Designing a minibinder against a DUF896 domain-containing protein

Target, a DUF896 domain-containing protein from Limosilactobacillus: MEKENEQDKLLKRINELAKKNKAEGLTADEKKEREQLRQQYLANFRAAFRSNLEHTKFYNQEGKEVTPEKLRQAQRKSGLRKD
Starting binder, a minibinder of 94 residues: SEEEKEEEEEKLLEEVLEDVSDYAKEVAKRLIKEGFDKLIIEQKIPLREDGNGKPEYITITAVVRFDPNDLKDAVKKIAKSLLKLFLEAKKAAQ

Every structure and every outcome below is computed, not measured at the bench. Edits always refer to the binder, and each variant is built on the incumbent, the best design so far.

The target's site has three parts. A long helix offers a greasy, aromatic face (L42, F45, F49, L53) edged by the positive charges of R38 and R46. A short strand, T56 to Y59, runs into a polar loop, N60 to E62. Around these lie P68 to L71 and an N-terminal helix with L11 and N15. In the starting model, the binder's helix 1 runs along the target's long helix to P68, its strand 1 pairs with the target's strand, and F86 on its helix 2 rests on F45, A48, F49 and N52.

1. What happens when two helix 1 residues change together, as V27M/L31H?
Prediction: binding is reduced, and the start remains the incumbent. M27 still touches the target's F58 and P68, as V27 does, and H31 still touches N60, as L31 does. The visible losses are next door, where the binder's Y23 leaves P68 and E26 drops its H-bond to the backbone of E69. The contacts at the edited positions do not explain the result.

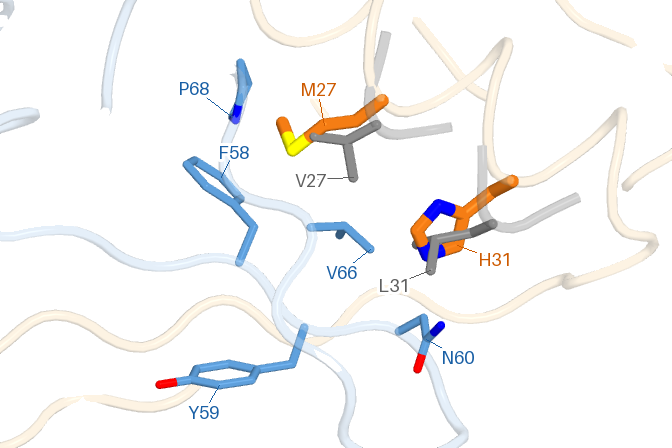
Close-up of V27M/L31H with the old side chains in gray, the new ones in orange and the target's F58, Y59, N60, V66 and P68 in blue. Here and below, any dashes link polar atoms that lie close in one sampled model; the discussion ignores those that don't recur across predictions.

2. Can strand 1 take K38Y/I41E?
Prediction: the variant underperforms in silico, so the incumbent stays. Y38 keeps what K38 has, a backbone H-bond to the target's Q61 and packing on it. I41 only grazes T56, K57 and F58, whereas E41 packs on F58. A likely reason for the drop is that a charged side chain suits an aromatic ring poorly.

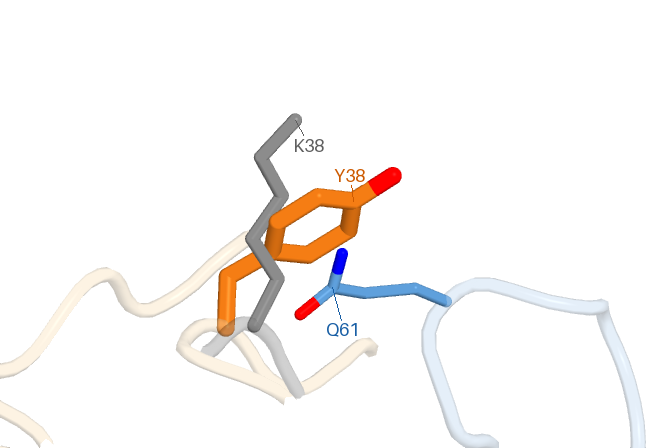
Close-up of K38Y beside the target's Q61.

3. What does F36T/I41Y do, with one edit in the loop before strand 1 and one on the strand?
Prediction: the pair destabilizes the complex, and the incumbent is unchanged. F36 covers the target's N60, Q61 and E62, while T36 reaches only Q61. Y41 gains packing on T56 and F58, but the backbone H-bonds from the binder's D37 and K38 to Q61 disappear. Threonine is probably too small to cover the polar loop.

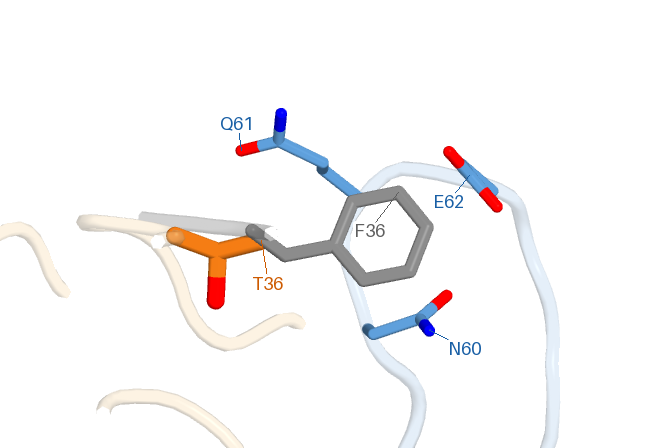
Close-up of F36T beside the target's N60, Q61 and E62.

4. Do bigger rings help, as in I40Y/F86W?
Prediction: no, binding is reduced and the incumbent holds. On strand 1, Y40 keeps the backbone pairing with the target's Y59 and spreads onto N60 and Q61. On helix 2, W86 touches the same four residues as F86. Contacts at both sites are kept or extended, so they do not explain the loss.

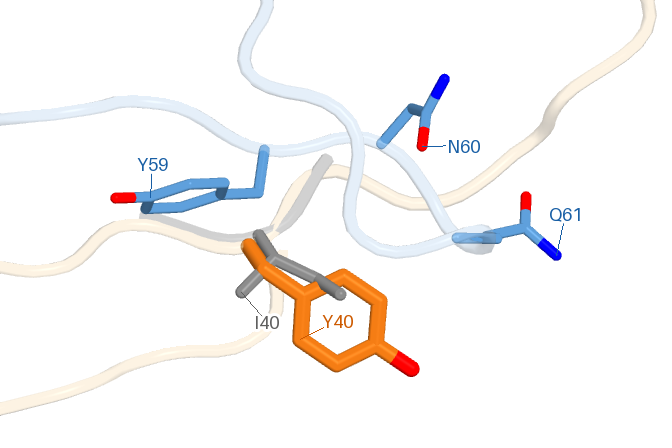
Close-up of I40Y beside the target's Y59, N60 and Q61.

5. How much do a charge and a little bulk matter, in D19N/L83V?
Prediction: binding is essentially unchanged, and the incumbent is kept. On helix 1, D19 forms a salt bridge with the target's R46, which N19 merely grazes. On helix 2, L83 packs on F45 and F49, while the smaller V83 only brushes F49. The model seems to tolerate losing both contacts, though the two edits are not tested apart.

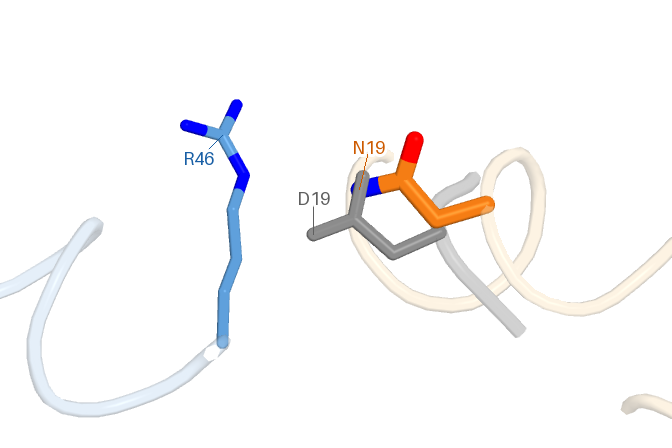
Close-up of D19N beside the target's R46.

6. What follows from I41D/K44L on strand 1 with F86L/K90S on helix 2?
Prediction: binding is strongly reduced, and the incumbent stays. In the incumbent, I41 grazes the target's strand, K44 pairs with H55 through its backbone, F86 packs on F45, A48, F49 and N52, and K90 has no steady contact. The variant's placement on the target is too uncertain to read new contacts from, so the damage cannot be assigned to any one edit.

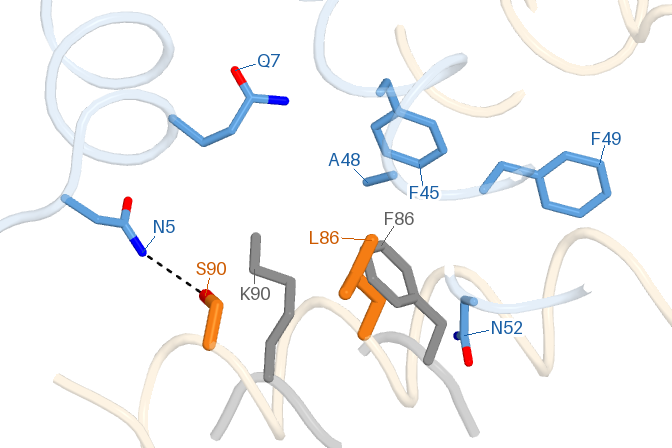
Close-up of F86L/K90S with the target's N5, Q7, F45, A48, F49 and N52.

7. Is L39M/I41D, a pair on strand 1, any easier to accept?
Prediction: the variant underperforms in silico, and the incumbent remains. M39 packs on the target's F58 just as L39 does. D41 grazes T56 and K57 but no longer F58, and the binder's Q43 loses its H-bond to T56. An acidic side chain probably gains little beside this aromatic residue, even though the binder's E8 picks up a salt bridge with R38.

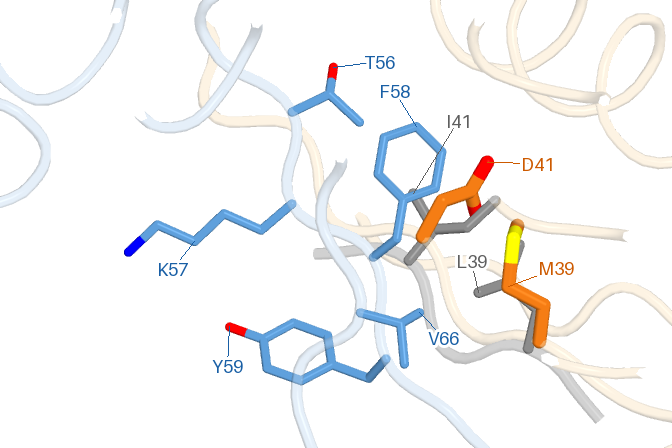
Close-up of L39M/I41D beside the target's T56, K57, F58, Y59 and V66.

8. What if four positions shift at once, as K5N/L13V/E15V/K90Y?
Prediction: binding is about the same, so the incumbent is not replaced. In the N-terminal loop, N5 swaps packing on the target's N15 for an H-bond to it. On helix 1, V13 loosens its hold on F45, and V15 gives up E15's salt bridge with R38 for contact with R46. On helix 2, Y90 gains F45, A48 and an H-bond to Q7. Gains and losses may offset one another.

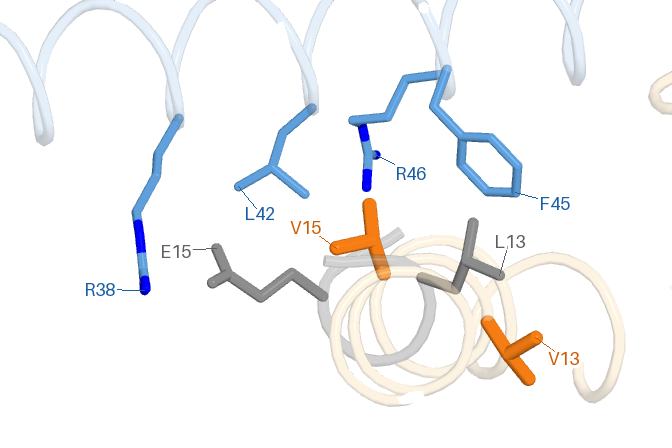
Close-up of L13V/E15V beside the target's R38, L42, F45 and R46.

9. Does E8M/F36Y/L39V/E42Y change the balance?
Prediction: there is no clear change, and the incumbent stays. On helix 1, M8 trades E8's contact with the target's A18 for R38 and Y41. Y36 covers N60, Q61 and E62 as F36 does, V39 stays on F58, and Y42 keeps both the backbone pairing with K57 and the packing on Y59. These replacements largely preserve the contacts, which fits the flat result.

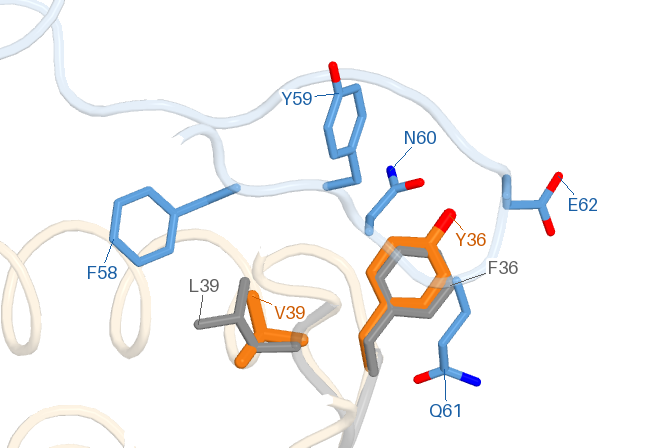
Close-up of F36Y/L39V, with the old binder laid onto the new pose, beside the target's F58, Y59, N60, Q61 and E62.

10. How does V16Y/R30S/E34N/P46H fare?
Prediction: the complex is destabilized, and the incumbent holds. On helix 1, Y16 keeps the target's F45 but exchanges R46 for F49. R30 lies near the like charges of K64 and R72 yet packs on V66, which S30 barely reaches. N34 and H46, the latter on strand 1, lose what were only grazing contacts. The shorter serine may cost more packing than it saves in repulsion.

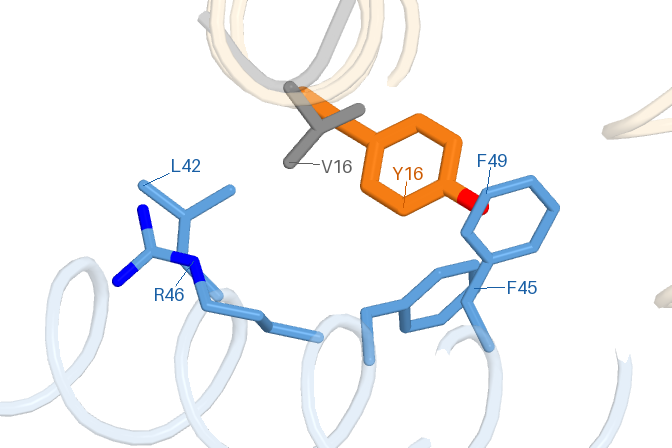
Close-up of V16Y beside the target's L42, F45, R46 and F49.

11. What does D19I/K38P do?
Prediction: binding is reduced, leaving the incumbent in place. On helix 1, I19 swaps D19's salt bridge with the target's R46 for packing on F45 and R46. On strand 1, P38 still packs on Q61 but loses the backbone H-bond that K38 makes. Proline lacks the backbone N-H of other residues, a plausible handicap here, though the binder's Y23 also leaves P68 and L71.

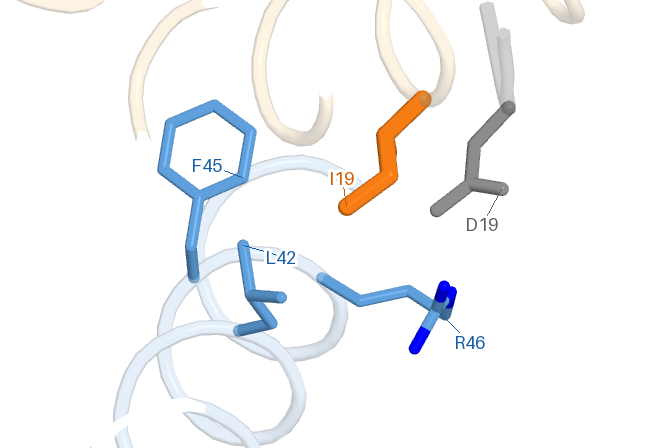
Close-up of D19I beside the target's L42, F45 and R46.

12. Can size move from the loop to the helix, as L31F/F36V?
Prediction: the variant underperforms by a wide margin in silico, and the incumbent stays. F31 leaves the target's N60 for F58, V66 and P68. V36 merely grazes N60, where F36 covers N60, Q61 and E62, and the binder's D37 loses its backbone H-bond to Q61. Valine is probably too small to cover this loop.

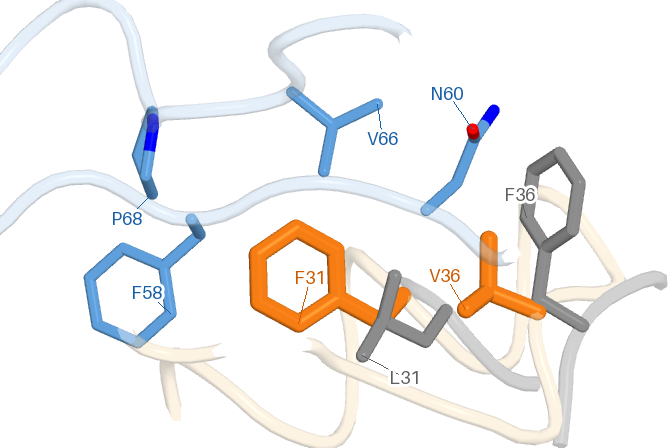
Close-up of L31F/F36V, with the old binder laid onto the new pose, beside the target's F58, N60, V66 and P68.

13. What happens with E15A/D19I/V20A on helix 1 and K38E on strand 1?
Prediction: binding is improved, and this variant becomes the incumbent. A15 gives up E15's salt bridge with the target's R38 and packs on F45 and R46. I19 gives up D19's salt bridge and packs on R46, F49 and R50. A20 touches F49 and L53 more lightly than V20, while E38 keeps K38's contacts with Q61. Less charge facing a greasy surface may help, but the four edits are not separated.

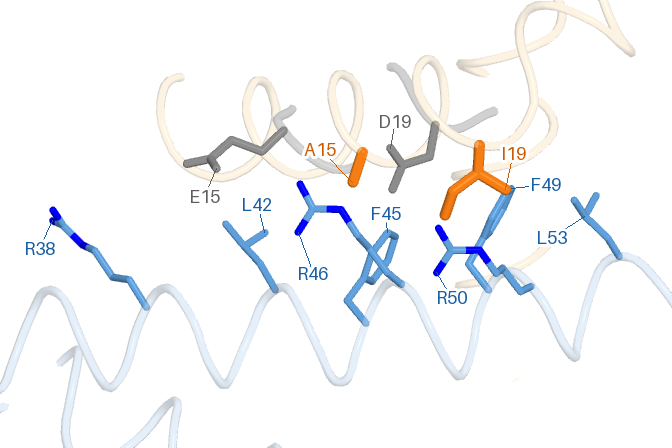
Close-up of E15A/D19I beside the target's R38, L42, F45, R46, F49, R50 and L53.

14. Starting from that variant, what does E4L/F86H bring?
Prediction: the new variant outperforms in silico and takes over as the incumbent. In the N-terminal loop, E4 has no steady contact, whereas L4 packs on the target's L11, and the binder's E2 now reaches L11, K12 and N15. On helix 2, H86 keeps F45, A48 and F49 and adds an H-bond to N52. Histidine's ring is both aromatic and polar, which may suit this mixed patch, though credit cannot be split between the edits.

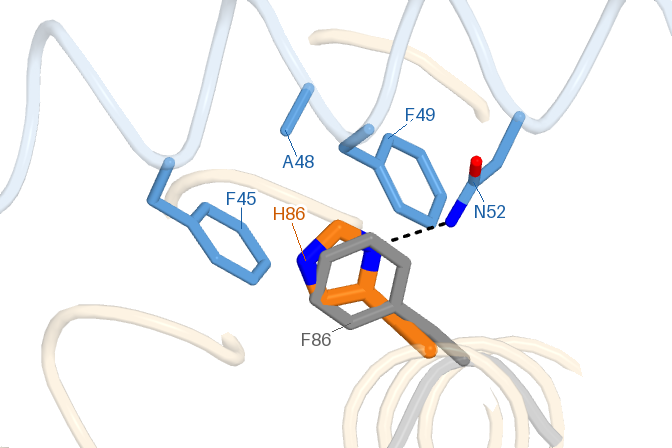
Close-up of F86H beside the target's F45, A48, F49 and N52.

15. Does E2V/F36K/K44A/K90M add anything?
Prediction: binding is unchanged, and the incumbent is retained. V2 loses E2's H-bond to the target's N15 but packs on D8, L11 and K12. K36 lets go of N60 and gains a salt bridge with E62. A44 keeps the backbone pairing with H55, and M90 makes only grazing contacts, as K90 does. The new salt bridge may make up for lost packing.

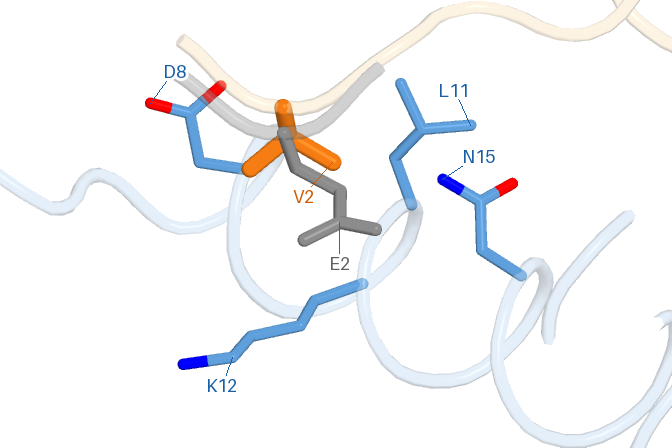
Close-up of E2V beside the target's D8, L11, K12 and N15.

16. What about more rings, as L31H/E42F/K44H/H86Y?
Prediction: the result is a near tie, so the incumbent stays. H31 keeps the target's N60 but loses V66. F42 keeps the backbone pairing with K57 and the packing on Y59, without E42's H-bond to Y59. H44 adds K57 and L80 to its backbone pairing, and Y86 packs on N52 rather than H-bonding to it. Aromatic character is kept at 86, which may be why little changes there.

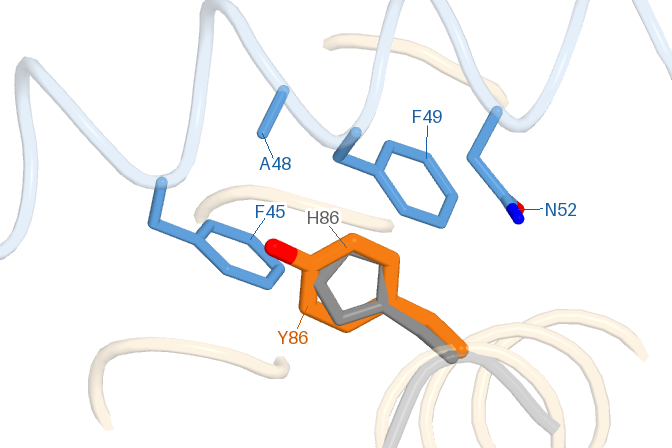
Close-up of H86Y beside the target's F45, A48, F49 and N52.

17. How does the interface respond to L12E/Y23R/I41V/Q43Y?
Prediction: the complex is strongly destabilized, and the incumbent is untouched. On helix 1, E12 still packs on the target's Y41 and F45 and adds an H-bond to Y41, while R23 keeps L53, P68 and L71 but loses K70. On strand 1, V41 stays on F58, and Y43 gains contact with H55. Charges replacing greasy or aromatic side chains on helix 1 are a likely cause, though not an isolated one.

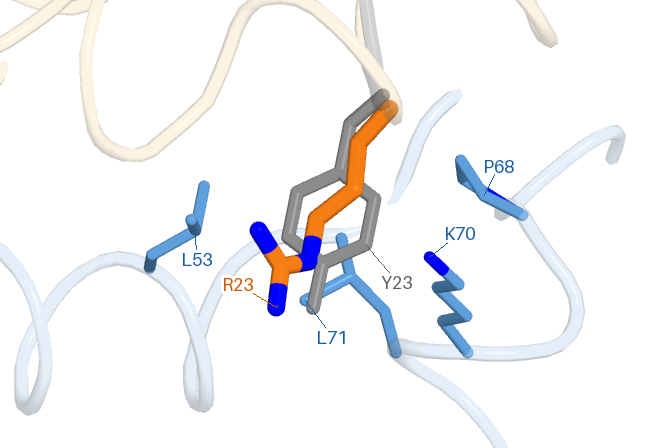
Close-up of Y23R beside the target's L53, P68, K70 and L71.

18. Does F36Y/E42Y/K44T/A89S do better?
Prediction: binding is about level, and the incumbent is kept. Y36 covers the target's N60, Q61 and E62 and adds an H-bond to E62. Y42 keeps the pairing with K57 and the packing on Y59 but loses E42's H-bond to Y59. T44 holds H55 through its backbone, and S89 on helix 2 gains an H-bond to N52. The extra polar contacts bring no predicted benefit.

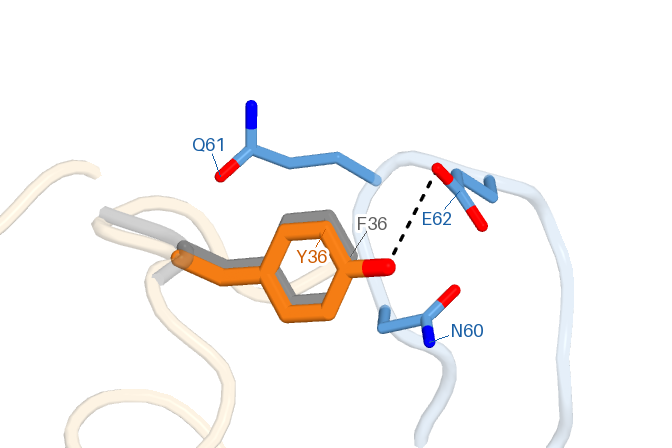
Close-up of F36Y beside the target's N60, Q61 and E62.

The best design overall is the variant from paragraph 14, carrying E4L/E15A/D19I/V20A/K38E/F86H, with predicted binding far better than the start: SEELKEEEEEKLLEAVLEIASDYAKEVAKRLIKEGFDELIIEQKIPLREDGNGKPEYITITAVVRFDPNDLKDAVKKIAKSLLKLHLEAKKAAQ

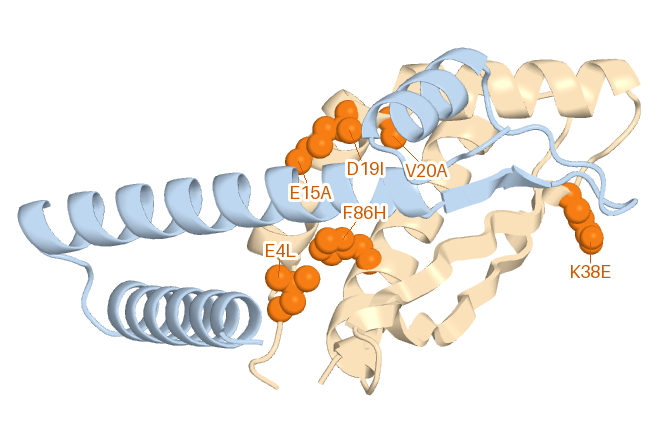
The whole final complex, with the target in pale blue, the binder in pale orange and the side chains that differ from the start as orange spheres.

What this target wants from a binder

The predictions favor a greasy helix 1 along the target's F45 and F49. L12 and Y23 look worth keeping, since the variant that puts charges there falls sharply. Positions 15 and 19 accept small or greasy side chains in the best design, although D19I also appears in a losing variant. Acidic residues still have a place at the edge, where E7 and E8 meet R38 and E18 meets R46.

Position 86 favors an aromatic ring. Histidine is in the best design and tyrosine holds level, while tryptophan and leucine appear only in losing variants. Position 36 needs length to cover N60 to E62: phenylalanine, tyrosine and lysine all serve, while threonine and valine come with losses.

On strand 1, the backbone does much of the work. Position 38 should avoid proline, and position 44 tolerates several side chains, though leucine appears in a failing variant. I41 is best left alone, because every variant that changes it loses ground, always alongside other edits. In the N-terminal loop, a greasy residue at position 4 can reach L11. Since most edits are tested in company, these are leanings of the model, not rules.